The target is a DUF6957 domain-containing protein from Alteromonadales.

Target sequence: MKTTPTAHLNNLVSAFNHEGDLFDAGCDECDIDLYKSKSRKLFPYKSICVVKSWMWWDFEVTEEQSSLLKQNGQHASLIKADNVIDDETGRFRSGDWVRSSPLVSFTENCIFETQNTVYLLVGKGSRKTVSLDTAIAFV

Starting minibinder: MSDEELIRMYYRMFRRFLEADAKELKRETGKNLIVRVEKEKNGFRLYVYLEDGTILAIIEFPKGRPNAQ

Backbone model:
Amino acid sequence: MKTTPTAHLNNLVSAFNHEGDLFDAGCDECDIDLYKSKSRKLFPYKSICVVKSWMWWDFEVTEEQSSLLKQNGQHASLIKADNVIDDETGRFRSGDWVRSSPLVSFTENCIFETQNTVYLLVGKGSRKTVSLDTAIAFV
Amino acid sequence: MSDEELIRMYYRMFRRFLEADAKELKRETGKNLIVRVEKEKNGFRLYVYLEDGTILAIIEFPKGRPNAQ
Repeated sequence: MKTTPTAHLNNLVSAFNHEGDLFDAGCDECDIDLYKSKSRKLFPYKSICVVKSWMWWDFEVTEEQSSLLKQNGQHASLIKADNVIDDETGRFRSGDWVRSSPLVSFTENCIFETQNTVYLLVGKGSRKTVSLDTAIAFV
Repeated sequence: MSDEELIRMYYRMFRRFLEADAKELKRETGKNLIVRVEKEKNGFRLYVYLEDGTILAIIEFPKGRPNAQ
């Protein structure tokens, strides 16, 4: 396969400039408290981060990488959210953007669990595939 | 964090991410890759171009800090 001199730049452009497909997930703003309560019952030891303007990133992995993720109870997906509405820990300011760690579980069509944080997805979002190097660039 | 500090942070991140591309472009074209980050009203804008003025990409990204967890 031909190597291009801008392979990393092209991946970056794809991740940030290209729109994803509409993804019918997320809760209404009026249901935030309901789903925060459900999230706390499901995951009492994890912090909750409420986000909007989010995109679900699937990232391409080899079979070996997929097996490593499964060993950790994870999937090759993460949330890139452009707006943090509320973060229980106070780590993120309102209006900050965030990239989650890999998905552990997705329930109630809006509760995106990761290893340390539950992301409550508010409003409609989008979904697309990005390269692995782009997915992890902002760790 | 001030906007100036965010700009420097973004510059370092993107410069590191694009280092391999920069080396290949220098090898193939003889031109240095230039990365510039500017504040915009609703976020930040990344410019990537060659030293001769050829624009390779313009990327807009949201206001605030990139955070991971």

All structures and binding outcomes here are model predictions, not experimental findings.

Step 1. What happens with proline in place of Asn67 and valine in place of Gln69, at the binder's C-terminal end?

Result: The pair comes out behind the starting design in the prediction, with no reliable pose. Asn67 originally makes backbone hydrogen bonds with target Trp97 and Arg99, and Gln69 with Arg99 and Ser101. Proline lacks a backbone NH and could disrupt this pairing, though neither swap is isolated here. The starting design remains the template, the best so far, on which the next swap is made.

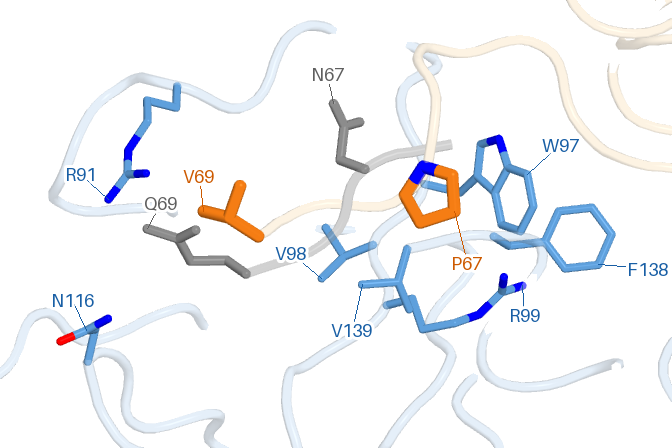
Pro67 and Val69 with target residues including Trp97 and Arg99; old side chains are gray, new ones orange and the target's blue. Here and below, any dashes link polar atoms that lie close in one sampled model; the text follows the consensus of the predictions, so the two can differ.

Step 2. How does glutamate fare in place of Arg65, in a binder loop?

Result: It falls behind in the prediction and cannot be placed with confidence. Arg65 hydrogen-bonds through its backbone to target Trp97. Glutamate could do that too, so the trouble may be its negative charge near target Asp96.

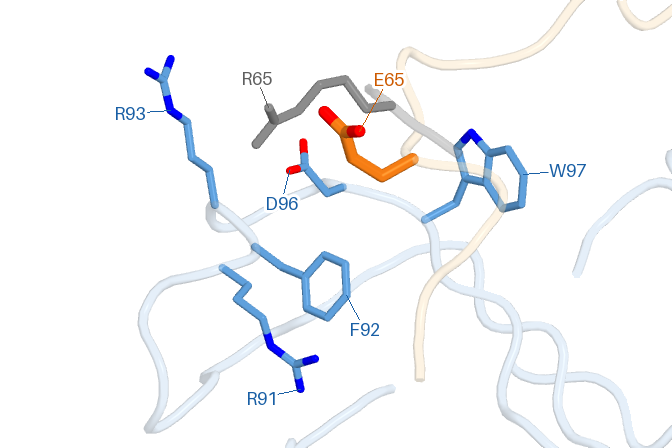
Glutamate in place of Arg65, with target Arg93, Asp96 and Trp97.

Step 3. What about valine in place of Phe17, in the binder's helix?

Result: The prediction puts it behind, with an uncertain pose. The phenylalanine ring rests against target His8, Leu12, Asp133, Thr134 and Ala137. Short, branched valine probably cannot span that patch, and it suits a helix less well.

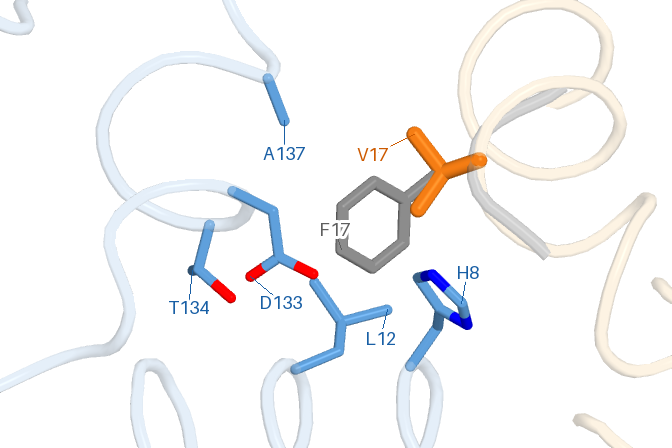
Valine in place of Phe17, laid onto the earlier pose, with target His8, Leu12 and Asp133.

Step 4. What does glutamine do in place of the binder's loop residue Gly64?

Result: This swap comes out behind, and the model finds no dependable pose. Gly64 only grazes target Asp96 and Trp97, so lost contacts explain little. The loop may need a bend that glycine adopts more easily.

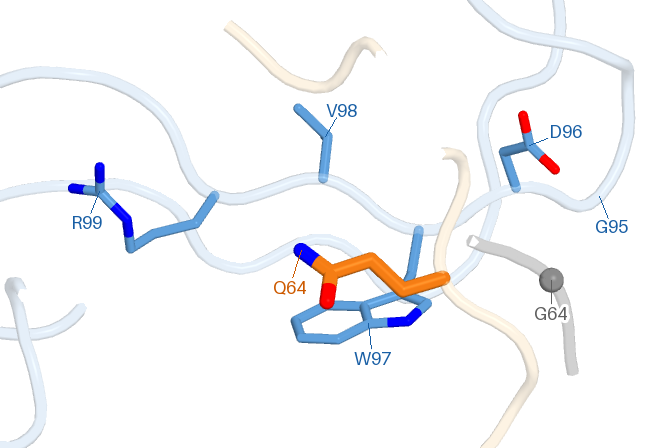
Glutamine in place of Gly64, laid onto the earlier pose, with target Asp96 and Trp97.

Step 5. How does histidine fare in place of Phe17, in the helix?

Result: Histidine comes out ahead in the prediction and joins the template. It still packs against target His8, Leu12 and Asp133, and adds a hydrogen bond to Asp133. Elsewhere, binder Tyr10, Phe14 and Ala20 gain packing while Leu18 loses some. Unlike valine, histidine keeps a flat ring, and its polarity plausibly suits this partly polar patch.

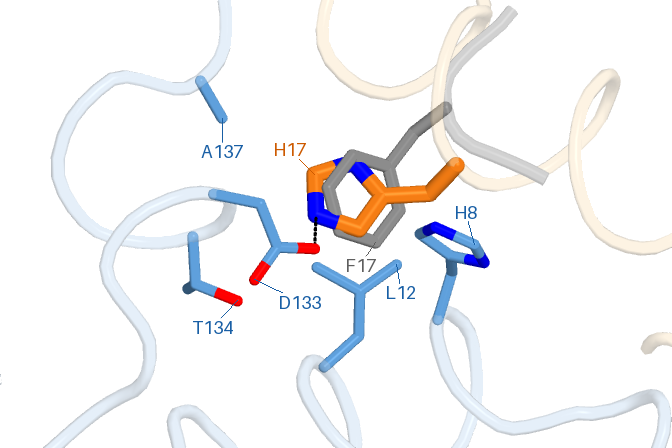
Histidine in place of Phe17, with target His8, Leu12 and Asp133.

Step 6. What follows from glutamate in place of Asp21, one helical turn along?

Result: The design lands far behind in the prediction, without a trustworthy pose. Asp21 hydrogen-bonds to target His8 and to the backbone of His8 and Leu9. Glutamate has the same charge, but its extra length may spoil that geometry in this template.

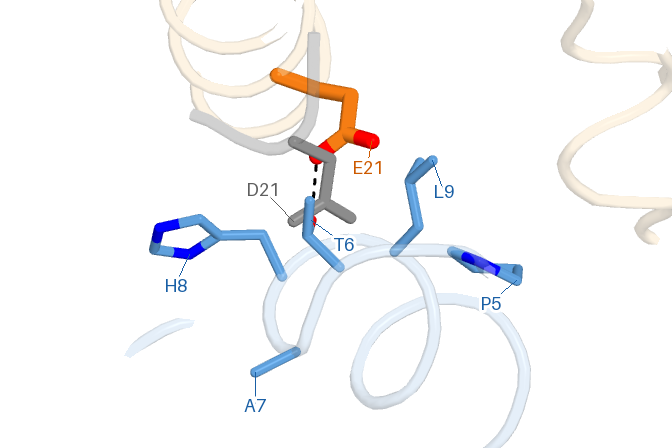
Glutamate in place of Asp21, with target Pro5, His8 and Leu9.

Step 7. What does valine in place of the terminal Gln69 do alone?

Result: It comes out far behind. In this template Gln69 lies against target Arg91, whereas valine meets Phe92. Binder Gly64 gains a backbone hydrogen bond to target Trp97, and binder Pro62 leaves target Asp82. The tail may prefer a longer, polar residue, but these shifts do not explain so large a predicted loss.

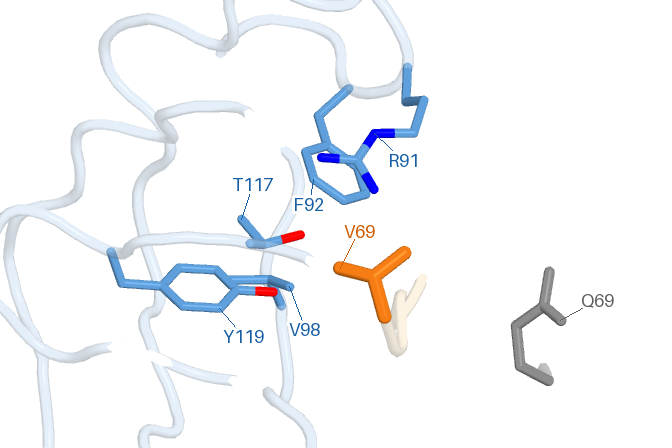
Valine in place of Gln69, with the old binder laid onto the new pose, and target Arg91 and Phe92.

Step 8. What happens with proline in place of Ala20 and glutamate in place of Asp21, both in the helix?

Result: Together they come out far ahead in the prediction and enter the template. Pro20 gives up alanine's contact with target His8. Glu21 packs on target Pro5 and His8 without aspartate's hydrogen bonds. Binder His17 now hydrogen-bonds to His8 and reaches target Ala137 and Phe138, while binder Tyr10 and Phe14 lose some packing.

Glutamate alone fell far behind, so proline may reshape the helix in a way that accommodates it. Proline is not tested alone, so the gain belongs to the pair.

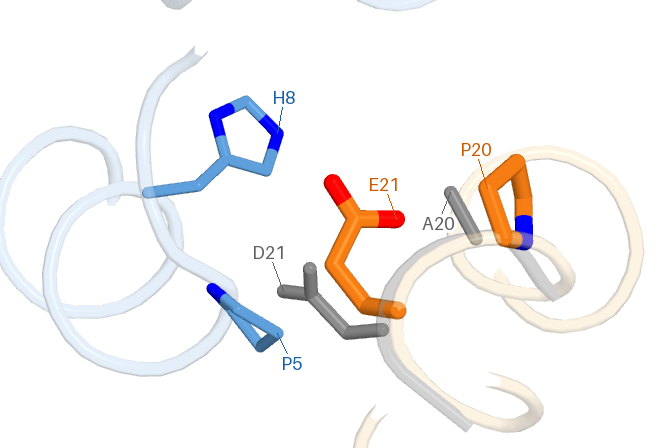
Pro20 and Glu21, with the old binder laid onto the new pose, and target Pro5 and His8.

Step 9. How about asparagine in place of Met1, at the binder's N-terminus?

Result: The prediction places it ahead, and it is carried forward. Met1 has no stable target contact, and asparagine only brushes target Arg93. Binder Gln69 gains packing on target Arg99, while binder Arg65 loses a salt bridge to target Asp96 and a hydrogen bond to target Arg91. The contacts offer no clear reason for the gain.

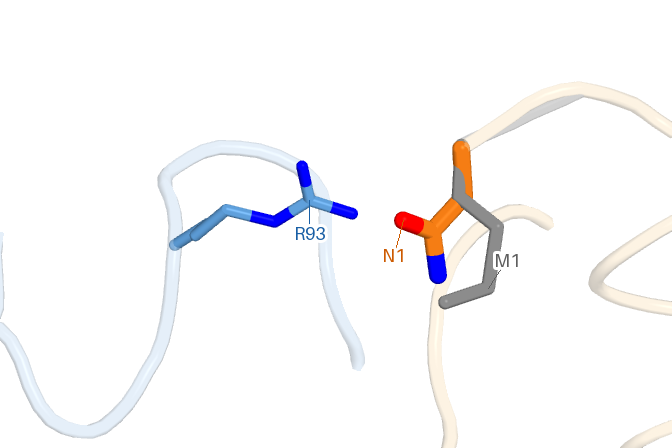
Asparagine in place of Met1, with target Arg93.

Step 10. What does methionine do in place of Glu21, in the helix?

Result: It comes out about level, so the template keeps glutamate. Methionine retains the packing on target Pro5 and His8 and adds Leu9, while binder Phe61 picks up target Phe138. With Pro20 present, position 21 seems not to need a charge.

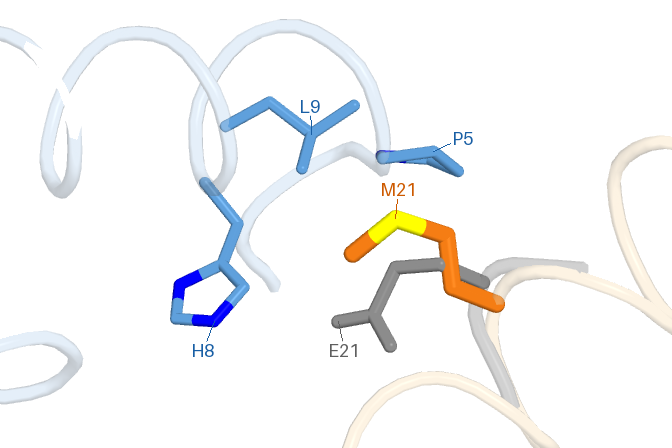
Methionine in place of Glu21, with target Pro5, His8 and Leu9.

Step 11. How does valine fare in place of Leu18, also in the helix?

Result: The prediction is essentially a tie, and leucine stays. Leu18 packs on target Leu9, which the shorter valine hardly reaches. Binder Ala57 also loses that contact, but binder Phe14, His17 and Phe61 gain packing elsewhere, perhaps compensating.

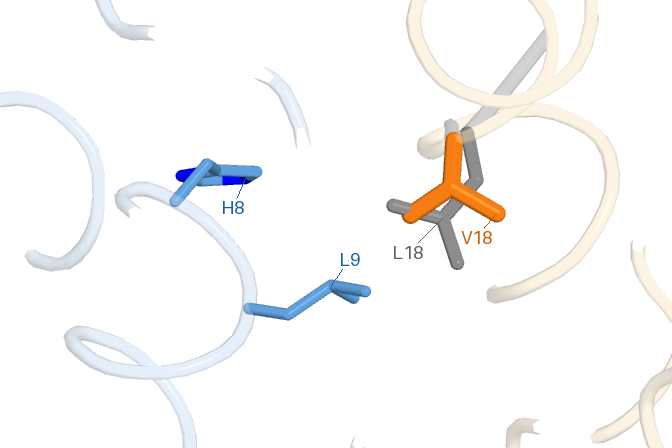
Valine in place of Leu18, with target His8 and Leu9.

Step 12. What about phenylalanine in place of Pro66, in the binder's C-terminal strand?

Result: It comes out neither ahead nor behind and is not adopted. Proline rests on target Trp97, and the larger ring extends that contact to Arg99 and Phe138. Binder Gln69 loses its packing on Arg99, so the added surface may be only a trade.

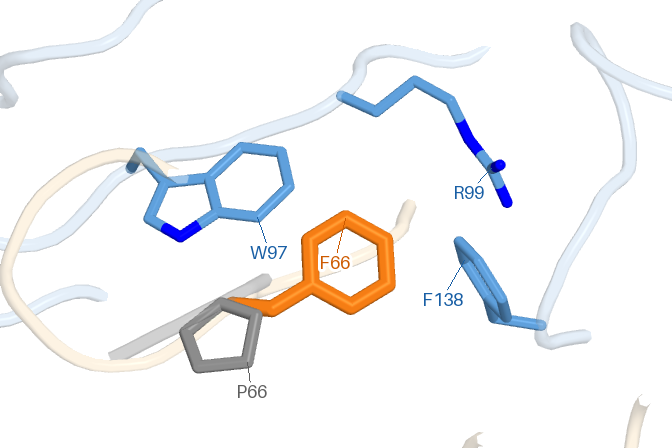
Phenylalanine in place of Pro66, with target Trp97, Arg99 and Phe138.

Step 13. What follows from histidine in place of Lys63, in the loop before that strand?

Result: Histidine comes out behind in the prediction. Lysine only skims target Gly95 and Trp97, whereas histidine packs on Gly95 and hydrogen-bonds to its backbone. Binder Arg65 also regains its salt bridge to target Asp96. These added contacts leave the setback unexplained.

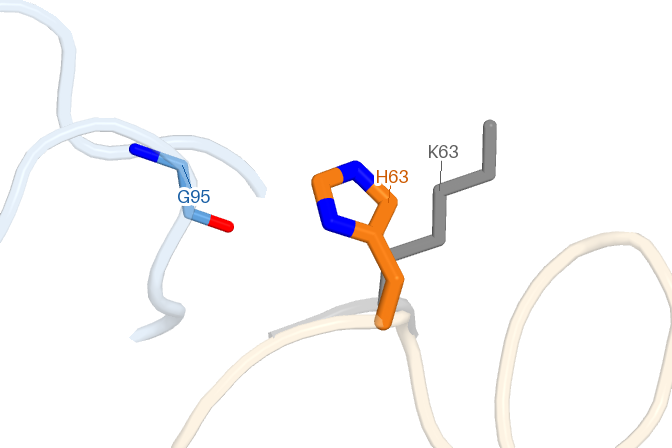
Histidine in place of Lys63, with target Gly95.

Step 14. What happens with alanine in place of Glu60 and aspartate in place of Asn67, in separate binder strands?

Result: The pair trails far behind in the prediction, with no reliable pose. Glu60 packs on target Asn17 and hydrogen-bonds to it through the backbone. Asn67 packs on target Phe92 and Val98, and its side chain hydrogen-bonds to the Trp97 backbone. Alanine offers less surface, and aspartate replaces a hydrogen-bond donor with a charge. Either swap could be responsible.

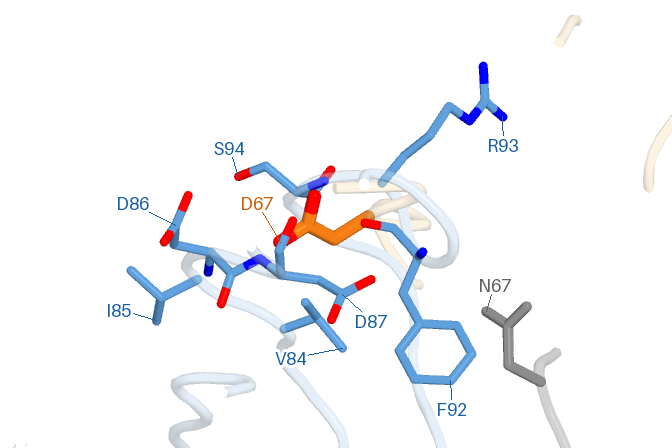
Aspartate in place of Asn67, laid onto the earlier pose, with target residues including Asp86, Asp87 and Phe92.

Step 15. How does valine fare in place of Pro66, in the C-terminal strand?

Result: Valine comes out far behind, and its predicted pose is uncertain. Proline and phenylalanine both lay a ring against target Trp97 and fare similarly. That suggests the site favors a ring's shape, and that hydrophobicity alone is not enough.

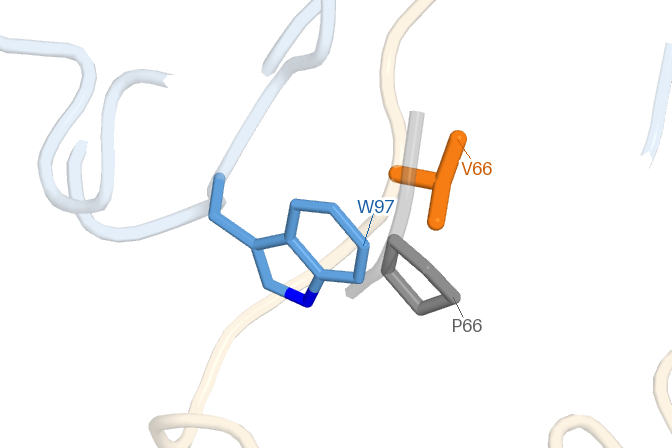
Valine in place of Pro66, laid onto the earlier pose, with target Trp97.

Step 16. What about arginine in place of Met13, in the helix, and asparagine in place of Arg65, in the loop?

Result: The prediction puts the pair behind. Arg13 packs on target Phe138, as methionine does. Asn65 keeps the backbone bonds to target Asp96 and Trp97, adds a side-chain hydrogen bond to Asp96 and removes a like charge near target Arg93. Binder Gln69 loses packing on target Arg99 and bonds to Thr117. A charge beside hydrophobic Phe138 may be costly, but the swaps cannot be separated.

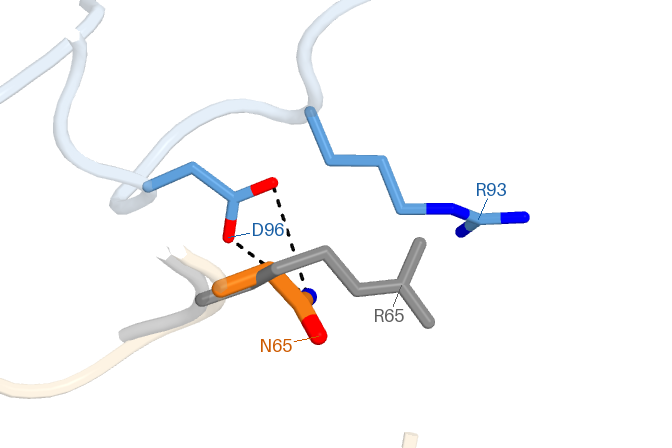
Asparagine in place of Arg65, with target Arg93 and Asp96.

The best design overall is the template from step 9, carrying Asn1, His17, Pro20 and Glu21. It comes out far ahead of the start in the prediction, with a confidently modelled interface.

Final sequence: NSDEELIRMYYRMFRRHLEPEAKELKRETGKNLIVRVEKEKNGFRLYVYLEDGTILAIIEFPKGRPNAQ

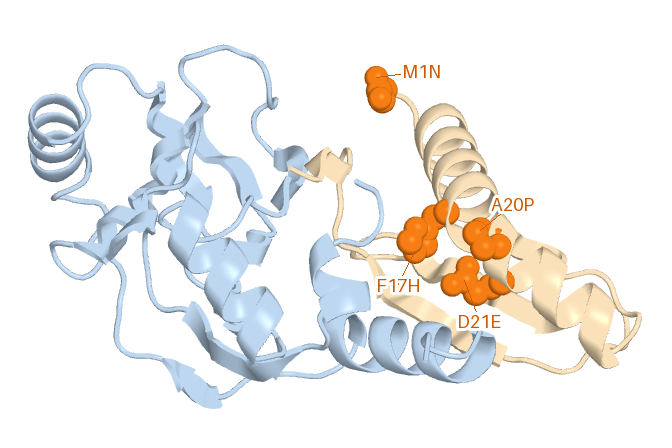
The final complex, with the target pale blue, the binder pale orange and side chains that differ from the start as orange spheres.

The predictions favor a binder that covers the target's Leu9, Leu12, Phe16 and Phe138 with hydrophobic side chains, here Met13, Phe14, Leu18, Val48, Leu56, Ile59 and Phe61, most of them not tested individually. They favor a polar ring at binder position 17, beside target His8, and Pro20 together with a long side chain at 21, either glutamate or methionine, against target Pro5 and His8.

At the other end of the site, they favor backbone pairing with target Trp97 and Arg99 through binder positions 65, 67 and 69. Gly64, a ring at 66, Asn67 and Gln69 are worth keeping, as is Tyr10's hydrogen bond to Trp97. They disfavor valine at 17, 66 or 69, histidine at 63, glutamine at 64, glutamate at 65, and glutamate at 21 without the neighboring proline. Extra contacts alone do not ensure better predicted binding.